# Side-chain swaps in a minibinder against a KOW domain-containing protein

The target was a KOW domain-containing protein from Methylobacterium, or possibly one domain of it.

Target sequence: MTKKQRNRRKARRQQSVKHAQTAARHDREKAIKRRLRARERVILPAGREWLAVEAYPLSGNRCAKALTAAGLPVFEAREKVREQRDGGPPRVAMVPVMRRVIFVGLRGWSDMRLIEECRHVWQVFGVIGDGLGWIHREQFRQALLDADICGDRAVPFIAAGPMQHFADHVCKYMRYDPDTDTSHVVSGDELLELLYGVGDRVRVTSGPFASFPGVVESHDRKTDLYTVGVSIFGRVTQVACEERHLEAA

Its site was largely hydrophobic, spanning strands (Val101, Phe103, Phe125, Trp134), loops (Val97 to Arg99, Pro156 to Ala159) and a helix (Pro162, His165, Phe166, His169). The binder had 66 residues and met it mainly through four strands.

Starting binder: MLILYLKIGVILLFDDEKGVLVLIKDPDEYEIFTDEPLTEEEREEIEREIREAVEEHPEVFERRRR

Co-folded model of the target and the binder:
């Protein structure tokens, strides 16, 4: 092997290492972006007022899809629920806060016909006589016909501002600051999904405290470490743990 | 104030005149959503209506206590 051949071989190896390091960095960046997108804030379309509808039993997903296909924005209030699993870490699932209730964004009264035409809509929230309540689809159809004749358009719509605040609260995108008595939208860095919260019972799976049960006391966002209070011989010892070294107890 | 949702564990109220939405998931805790700060009188009225809604529908929260 000549000196020139040896130098070319060395240069190719160095370039291959640099390419591998670049690819690994891109993979980490993609994973972080995917996690951030999975926690994206729900932003409701501007210029809309909101109406609540209720789908037939077992038809909530079909109802939401049909209204969306009709060109109406929809919002379904969901919250995170921790699902316990045998032999693995808890999972986070998004479950409806209000089963089969879908909020529909309207630009104007003509959009009410699109709601009436959706076969999965069972009831619409509105006025019944002198009272308030859920109007069955047949009564809703009649109310639209009467309103077209009389020009009466009095149906309660939720304004966009309160609707967005409600969505932010339900999805945990708002944080109250007791020092200033104000609320703010949680930043992208604060939206990192945490598997465990303060007060959760966990078991350490690695290190000198492996197999010991404990309680989560805090999480440090800068280091991404949990502080777990582990009971050892009747004493509580604080242990710093990575998420992957914890499991539900 | 209008009751938008009345199911097990949740009451949702709406007042279209004040532009207020209220979520009640606990008989002793509620959240009020509005674009503008409420006056003291408006807040007292809304809080009265919340208490009335909870008192009129005790069945909503019974399963949480059993």
């Amino acid at each position: 092997m000549t000196k020139k051949q040896r130098n070319r071989r060395k240069a190719r190896r160095q370039q291959s290492v640099k390419h591998a390091q670049t690819a690994a960095r891109h993979d980490r960046e993609k994973a972080i972006k995917r996690r951030l997108r999975a926690r994206e804030r729900v932003i409701l379309p501007a210029g809309r007022e909101w109406l609540a509808v209720e789908a037939y039993p077992l038809s909530g997903n079909r109802c939401a899809k049909a209204l969306t296909a009709a060109g109406l924005p929809v919002f379904e209030a969901r919250e995170k629920v921790r699902e316990q699993r045998d032999g693995g870490p808890p999972r986070v699932a998004m479950v409806p806060v209000m089963r089969r209730v879908i909020f529909v964004g309207l630009r104007g009264w003509s959009d009410m016909r699109l709601i009436e035409e959706c076969r999965h809509v069972w009831q619409v929230f509105g006025v019944i006589g002198d009272g308030l309540g859920w109007i069955h689809r047949e009564q809703f159809r009649q109310a639209l016909l009467d309103a077209d004749i009389c020009g009466d358009r009095a149906v309660p719509f939720i304004a966009a501002g309160p609707m967005q605040h409600f969505a932010d609260h339900v999805c945990k995108y708002m944080r109250y600051d007791p020092d200033t008595d104000t609320s703010h939208v949680v930043s992208g860095d604060e939206l990192l999904e945490l598997l465990y919260g303060v007060g959760d019972r966990v078991r350490v799976t690695s290190g000198p405290f492996a197999s010991f049960p404990g309680v989560v006391e805090s999480h440090d966002r800068k280091t991404d470490l949990y502080t777990v209070g582990v009971s050892i011989f009747g004493r509580v010892t604080q242990v710093a743990c990575e998420e992957r070294h914890l499991e539900a107890a | 104030m209008l009751i938008l949702y009345l199911k097990i564990g949740v009451i949702l109220l709406f007042d279209d005149e004040k532009g207020v939405l209220v979520l009640i998931k606990d008989p002793d805790e509620y959240e009020i959503f509005t674009d503008e700060p409420l006056t003291e009188e408006e807040r007292e009225e809304i809080e009265r209506e919340i208490r009335e809604a909870v008192e009129e529908h005790p069945e909503v929260f019974e399963r949480r206590r059993r």

Structures and effects on binding alike came from computational prediction, and none was measured. Each variant was built on the best design so far.

## 1. Ile3Met and Leu12Val

This pair seemed to hurt predicted binding badly. In the starting binder, Ile3 on strand 1 only grazed target Phe125, while Leu12 on strand 2 rested against target Met98, Phe103 and Phe166. The variant could not be placed reliably, and neither swap could be blamed individually.

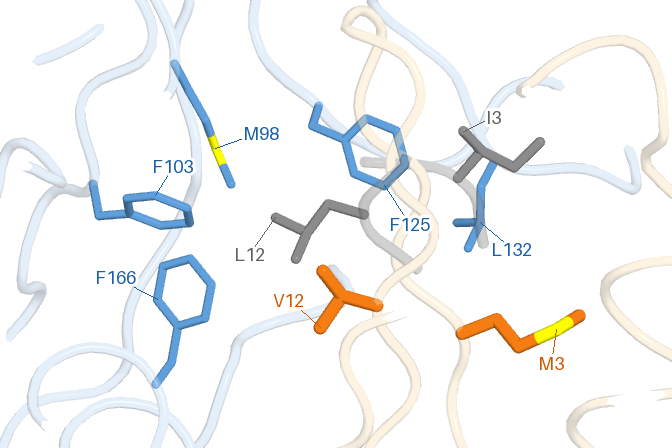
Leu12Val and Ile3Met near target Met98, Phe103, Phe125 and Phe166, with old side chains gray, new ones orange and target residues blue. Each close-up shows one of several predicted models, with close polar atoms joined by dashes; the text goes by what most predictions agree on, which may be fewer bonds.

## 2. Gly19Asn

With Gly19Asn, predicted affinity improved greatly over the starting design. Glycine, on strand 3, had hardly reached target Pro162. Asparagine lay against target Ala159 and hydrogen-bonded to the backbone of target Phe157 and Ala159. Its amide can both donate and accept hydrogen bonds, which probably suited this loop. The swap was carried forward.

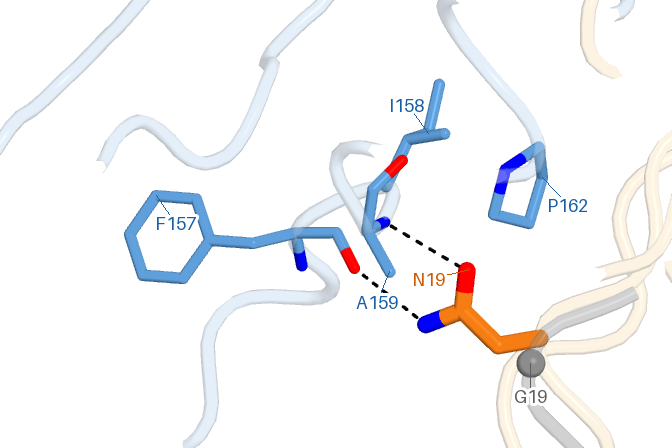
Gly19Asn beside target Phe157, Ile158, Ala159 and Pro162.

## 3. Phe14Val

Against the best design so far, Phe14Val lost heavily on predicted affinity. Phenylalanine on strand 2 had touched target Pro156 and Ile158, whereas valine reached only Ile158. The binder shifted, and its Tyr5 and Asn19 lost their hydrogen bonds to the target backbone, suggesting that the ring helped seat the wider interface.

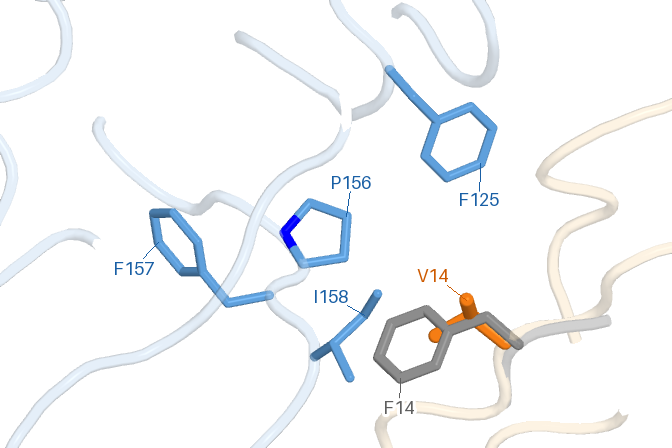
Phe14Val with target Phe125, Pro156, Phe157 and Ile158.

## 4. Lys25Arg

The modeled complex suggested that Lys25Arg left binding about the same. At this loop position, both side chains formed a salt bridge with target Glu79, so either positive group apparently served. Lysine stayed.

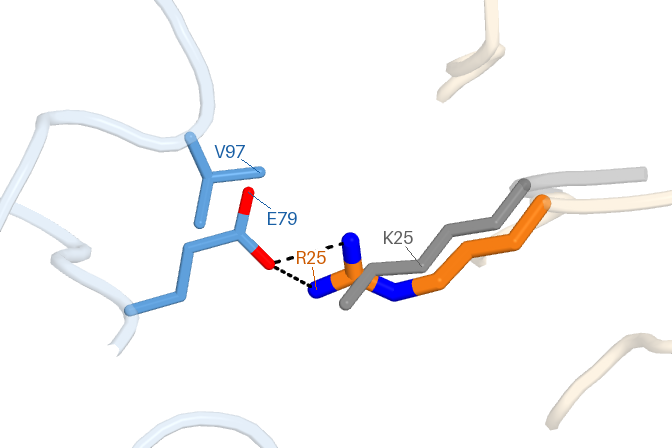
Lys25Arg near target Glu79 and Val97.

## 5. Phe14Tyr

When modeled, Phe14Tyr appeared to impair binding. Tyrosine kept contact with target Ile158, traded target Pro156 for Phe157, and hydrogen-bonded to the backbone of Phe157 and Ala159. Binder Asn19 meanwhile lost its bond to target Phe157, so the added hydroxyl may have competed for a stretch of backbone that already had a partner.

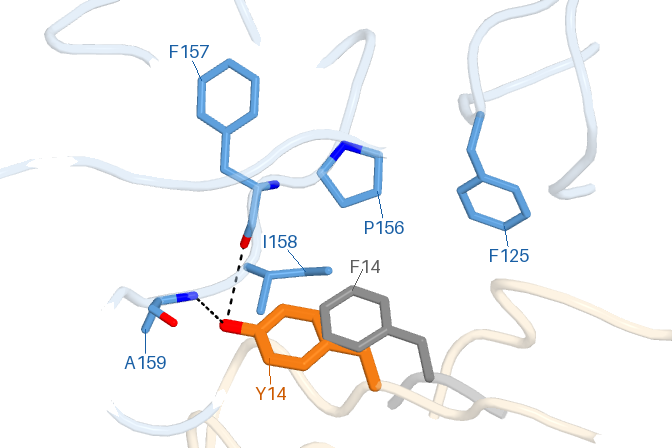
Phe14Tyr alongside target Phe125 and Pro156 to Ala159.

## 6. Tyr5Arg

The predicted interaction of the Tyr5Arg variant lost strength against the best design so far. Tyrosine on strand 1 had lain against target Met98 and Val101 and hydrogen-bonded to the backbone of target Arg99. Arginine found no lasting contact, and binder Leu4 and Asn19 lost their hydrogen bonds too. A flat ring probably suited this patch better than a flexible, charged chain.

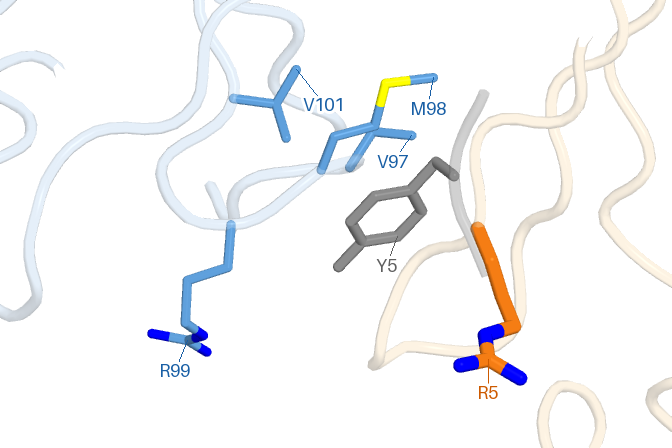
Tyr5Arg with target Val97, Met98, Arg99 and Val101.

## 7. Val10Trp

Val10Trp seemed to hurt predicted binding severely. Valine on strand 2 had sat against target Val97. Tryptophan may have been too bulky for that space, although the variant gave no dependable bound arrangement in which to check.

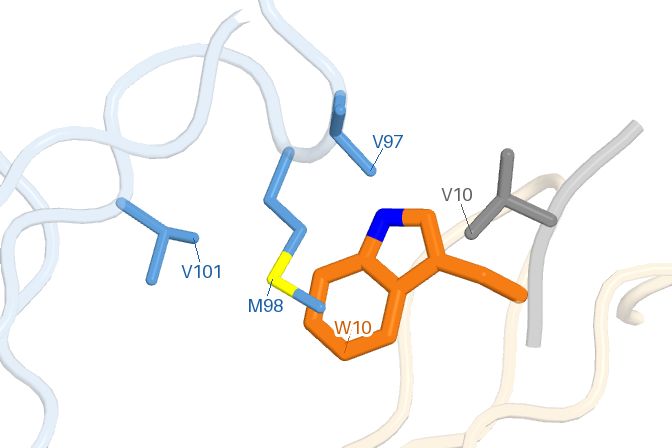
Val10Trp near target Val97, Met98 and Val101.

## 8. Leu12Val and Asp16Pro

With these two swaps, predicted affinity improved over the best design so far. Binder Val12 kept leucine's contact with target Met98 but gave up target Phe166. In a binder loop, Asp16 had only brushed target Leu132 and Pro156, whereas proline settled against Pro156. Proline may have stiffened the loop and offered a better nonpolar surface, but neither swap was tested alone. Both were carried forward, so valine at position 12, also present in variant 1, was acceptable in this setting.

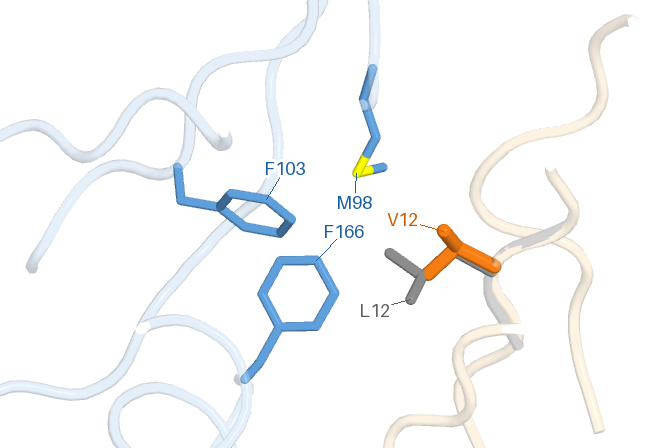
Leu12Val with target Met98, Phe103 and Phe166.

## 9. Tyr5Arg on the updated design

Against the best design so far, Tyr5Arg lost by a wide margin on predicted affinity. It again removed the tyrosine that engaged target Met98, Val101 and the Arg99 backbone. This time the binder's placement was too uncertain to assign arginine any contacts.

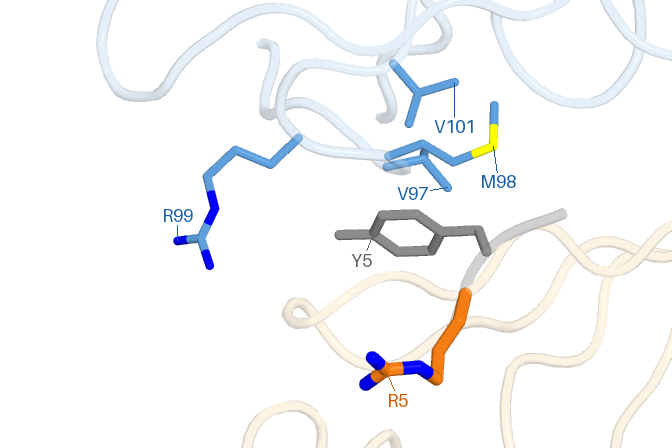
Tyr5Arg beside target Val97 to Arg99 and Val101.

## 10. Tyr5Arg and Lys25Arg

The modeled complex suggested that this pair loosened binding. Binder Arg25 preserved the salt bridge to target Glu79. Binder Arg5 kept tyrosine's contacts with target Met98 and the Arg99 backbone and added a salt bridge to target Glu54, but it no longer touched target Val101. The new charge pair apparently did not make up for lost packing, a reading consistent with the earlier single swaps.

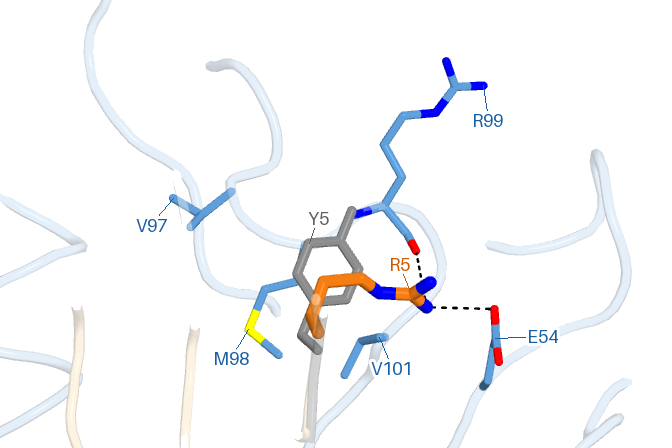
Tyr5Arg with target Glu54, Met98, Arg99 and Val101.

## 11. Leu4Trp and Asn19Phe

Modeled together, these swaps appeared to impair binding greatly. Binder Leu4 had nestled against target Ala52, Phe103 and Phe125, with a backbone hydrogen bond to target Trp134. Tryptophan may have crowded that spot, and a phenylalanine side chain could not replace the hydrogen bonds from binder Asn19 to target Phe157 and Ala159. No reliable complex emerged, and the two effects could not be separated.

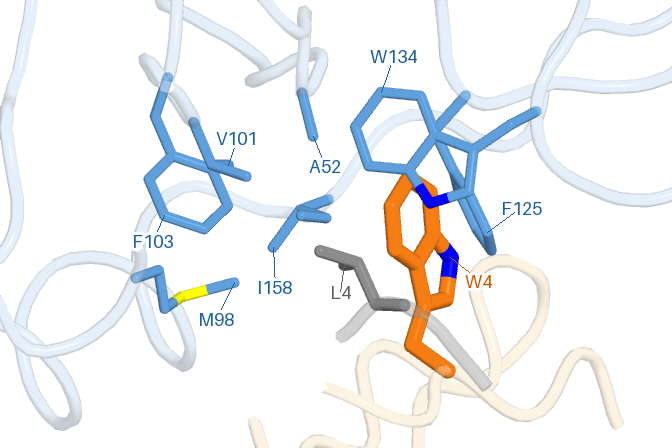
Leu4Trp, laid onto the earlier design's pose, among target Ala52, Phe103, Phe125 and Trp134.

## 12. Tyr5Asp and Leu21Tyr

This variant's predicted interaction was far weaker than that of the best design so far. Aspartate put a short, charged group where binder Tyr5 had covered target Met98 and Val101. On strand 3, a larger, more polar side chain replaced Leu21, which had met target Ile158, Pro162 and Phe166. Either swap could have disturbed nonpolar packing, but the variant's position remained uncertain.

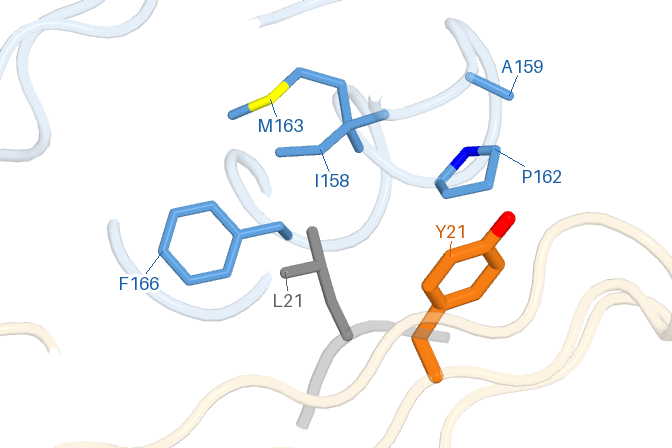
Leu21Tyr near target Ile158, Pro162, Met163 and Phe166.

## 13. Ile3Met and Leu4Phe

These swaps seemed to hurt predicted binding sharply. Binder Ile3 had skimmed target Phe125 and Trp134, and methionine held no stable contact. Binder Phe4 kept leucine's contacts and added packing against target Met98 and Trp134. The contacts alone did not explain the loss.

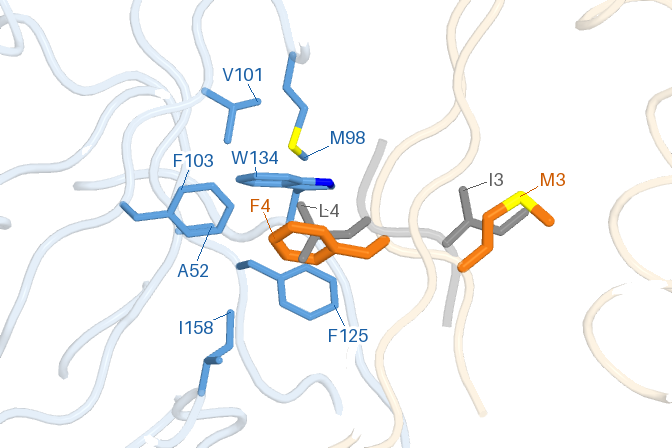
Leu4Phe and Ile3Met with target Ala52, Met98, Phe103, Phe125 and Trp134.

## 14. Leu2Arg and Lys7Pro

With this pair, predicted affinity fell far below that of the best design so far. Binder Leu2 had leaned on target Phe125 and Leu132, while arginine only grazed Leu132. Binder position 7 had no consistent target partner before or after, but proline lacks a backbone NH and may have disturbed strand 1. Either swap could have been responsible.

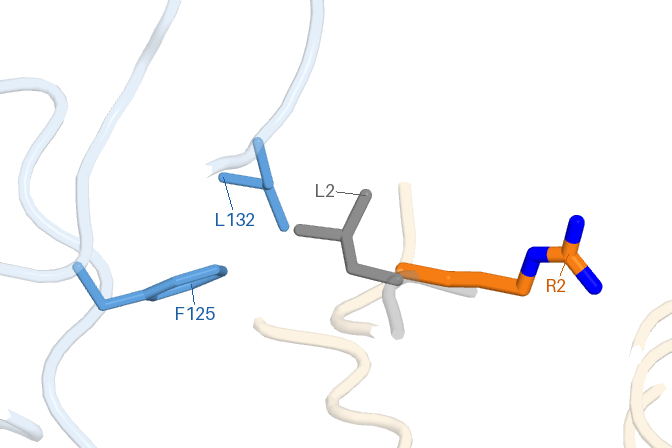
Leu2Arg beside target Phe125 and Leu132.

## 15. Ala53Val

Against the best design so far, Ala53Val won on predicted affinity. This position lay in the binder's helix, and neither side chain made sustained contact with the target, so the contacts offered no explanation. Better packing within the binder was one possibility. The swap was carried forward.

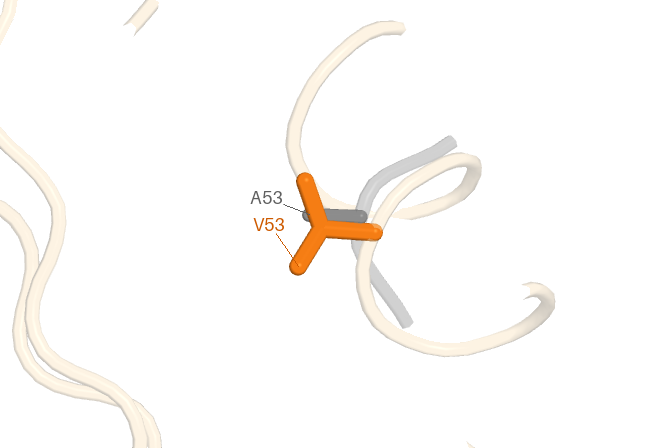
Ala53Val, with no target residue close enough to be drawn.

## 16. Leu4Phe

The modeled complex suggested that Leu4Phe alone loosened binding greatly. Phenylalanine retained target Ala52, Phe125 and the backbone bond to Trp134, and exchanged target Met98 for Phe103 and Ile158. Elsewhere, binder Pro16 lost target Pro156, and binder Leu21 lost target Pro162 and Met163. The ring may have fitted this recess less well than leucine, which could also account for variant 13.

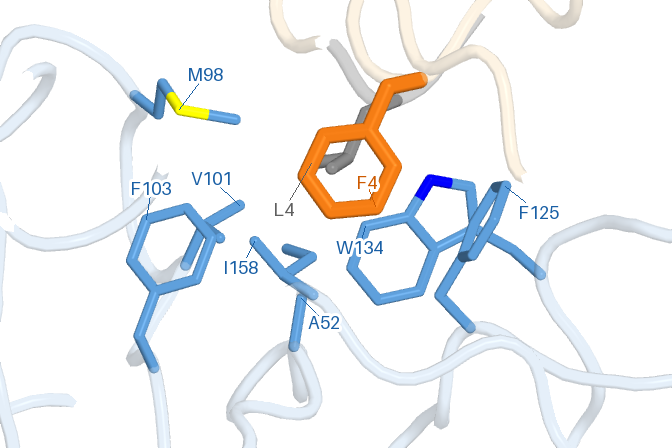
Leu4Phe among target Ala52, Met98, Phe103, Phe125, Trp134 and Ile158.

## The best design and what the target wants

Variant 15 was the best overall. It carried Leu12Val, Asp16Pro, Gly19Asn and Ala53Val, and was predicted to bind far better than the start, with a confidently modeled interface.

Final binder: MLILYLKIGVIVLFDPEKNVLVLIKDPDEYEIFTDEPLTEEEREEIEREIREVVEEHPEVFERRRR

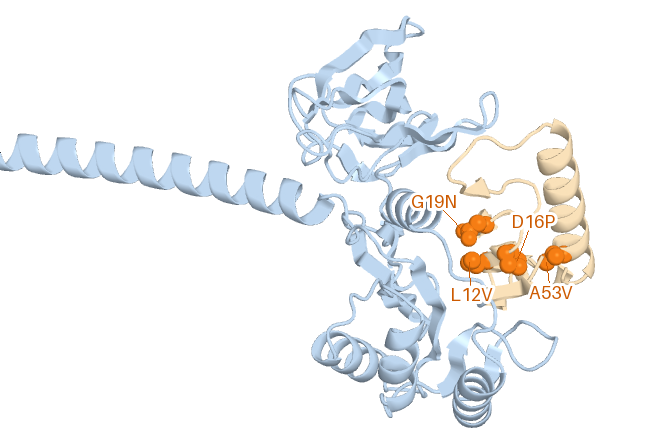
The final complex, with the target pale blue, the binder pale orange and side chains that differ from the start as orange spheres.

The predictions favored nonpolar side chains of well-matched size: binder Leu4 against target Ala52, Met98 and Phe125, and binder Phe14 against target Phe125 and Ile158. They also favored polar groups able to reach the target's loop backbone, namely binder Asn19 at target Phe157 and Ala159, and binder Tyr5 at target Arg99, with its ring covering Met98 and Val101. Binder Val12 and Pro16 were favored as a pair, as was Val53 away from the interface, while lysine or arginine at position 25 served target Glu79.

Binder Leu2 and Leu21 added hydrophobic contacts, although they were changed only in double swaps. Binder Leu23 and Phe33 lay against the target helix and were never varied.

The predictions argued against aromatic bulk at binder positions 4 and 10, charge at 5, and either a smaller side chain or an added hydroxyl at 14. Extra contacts alone did not ensure stronger predicted binding, particularly when neighboring residues lost theirs.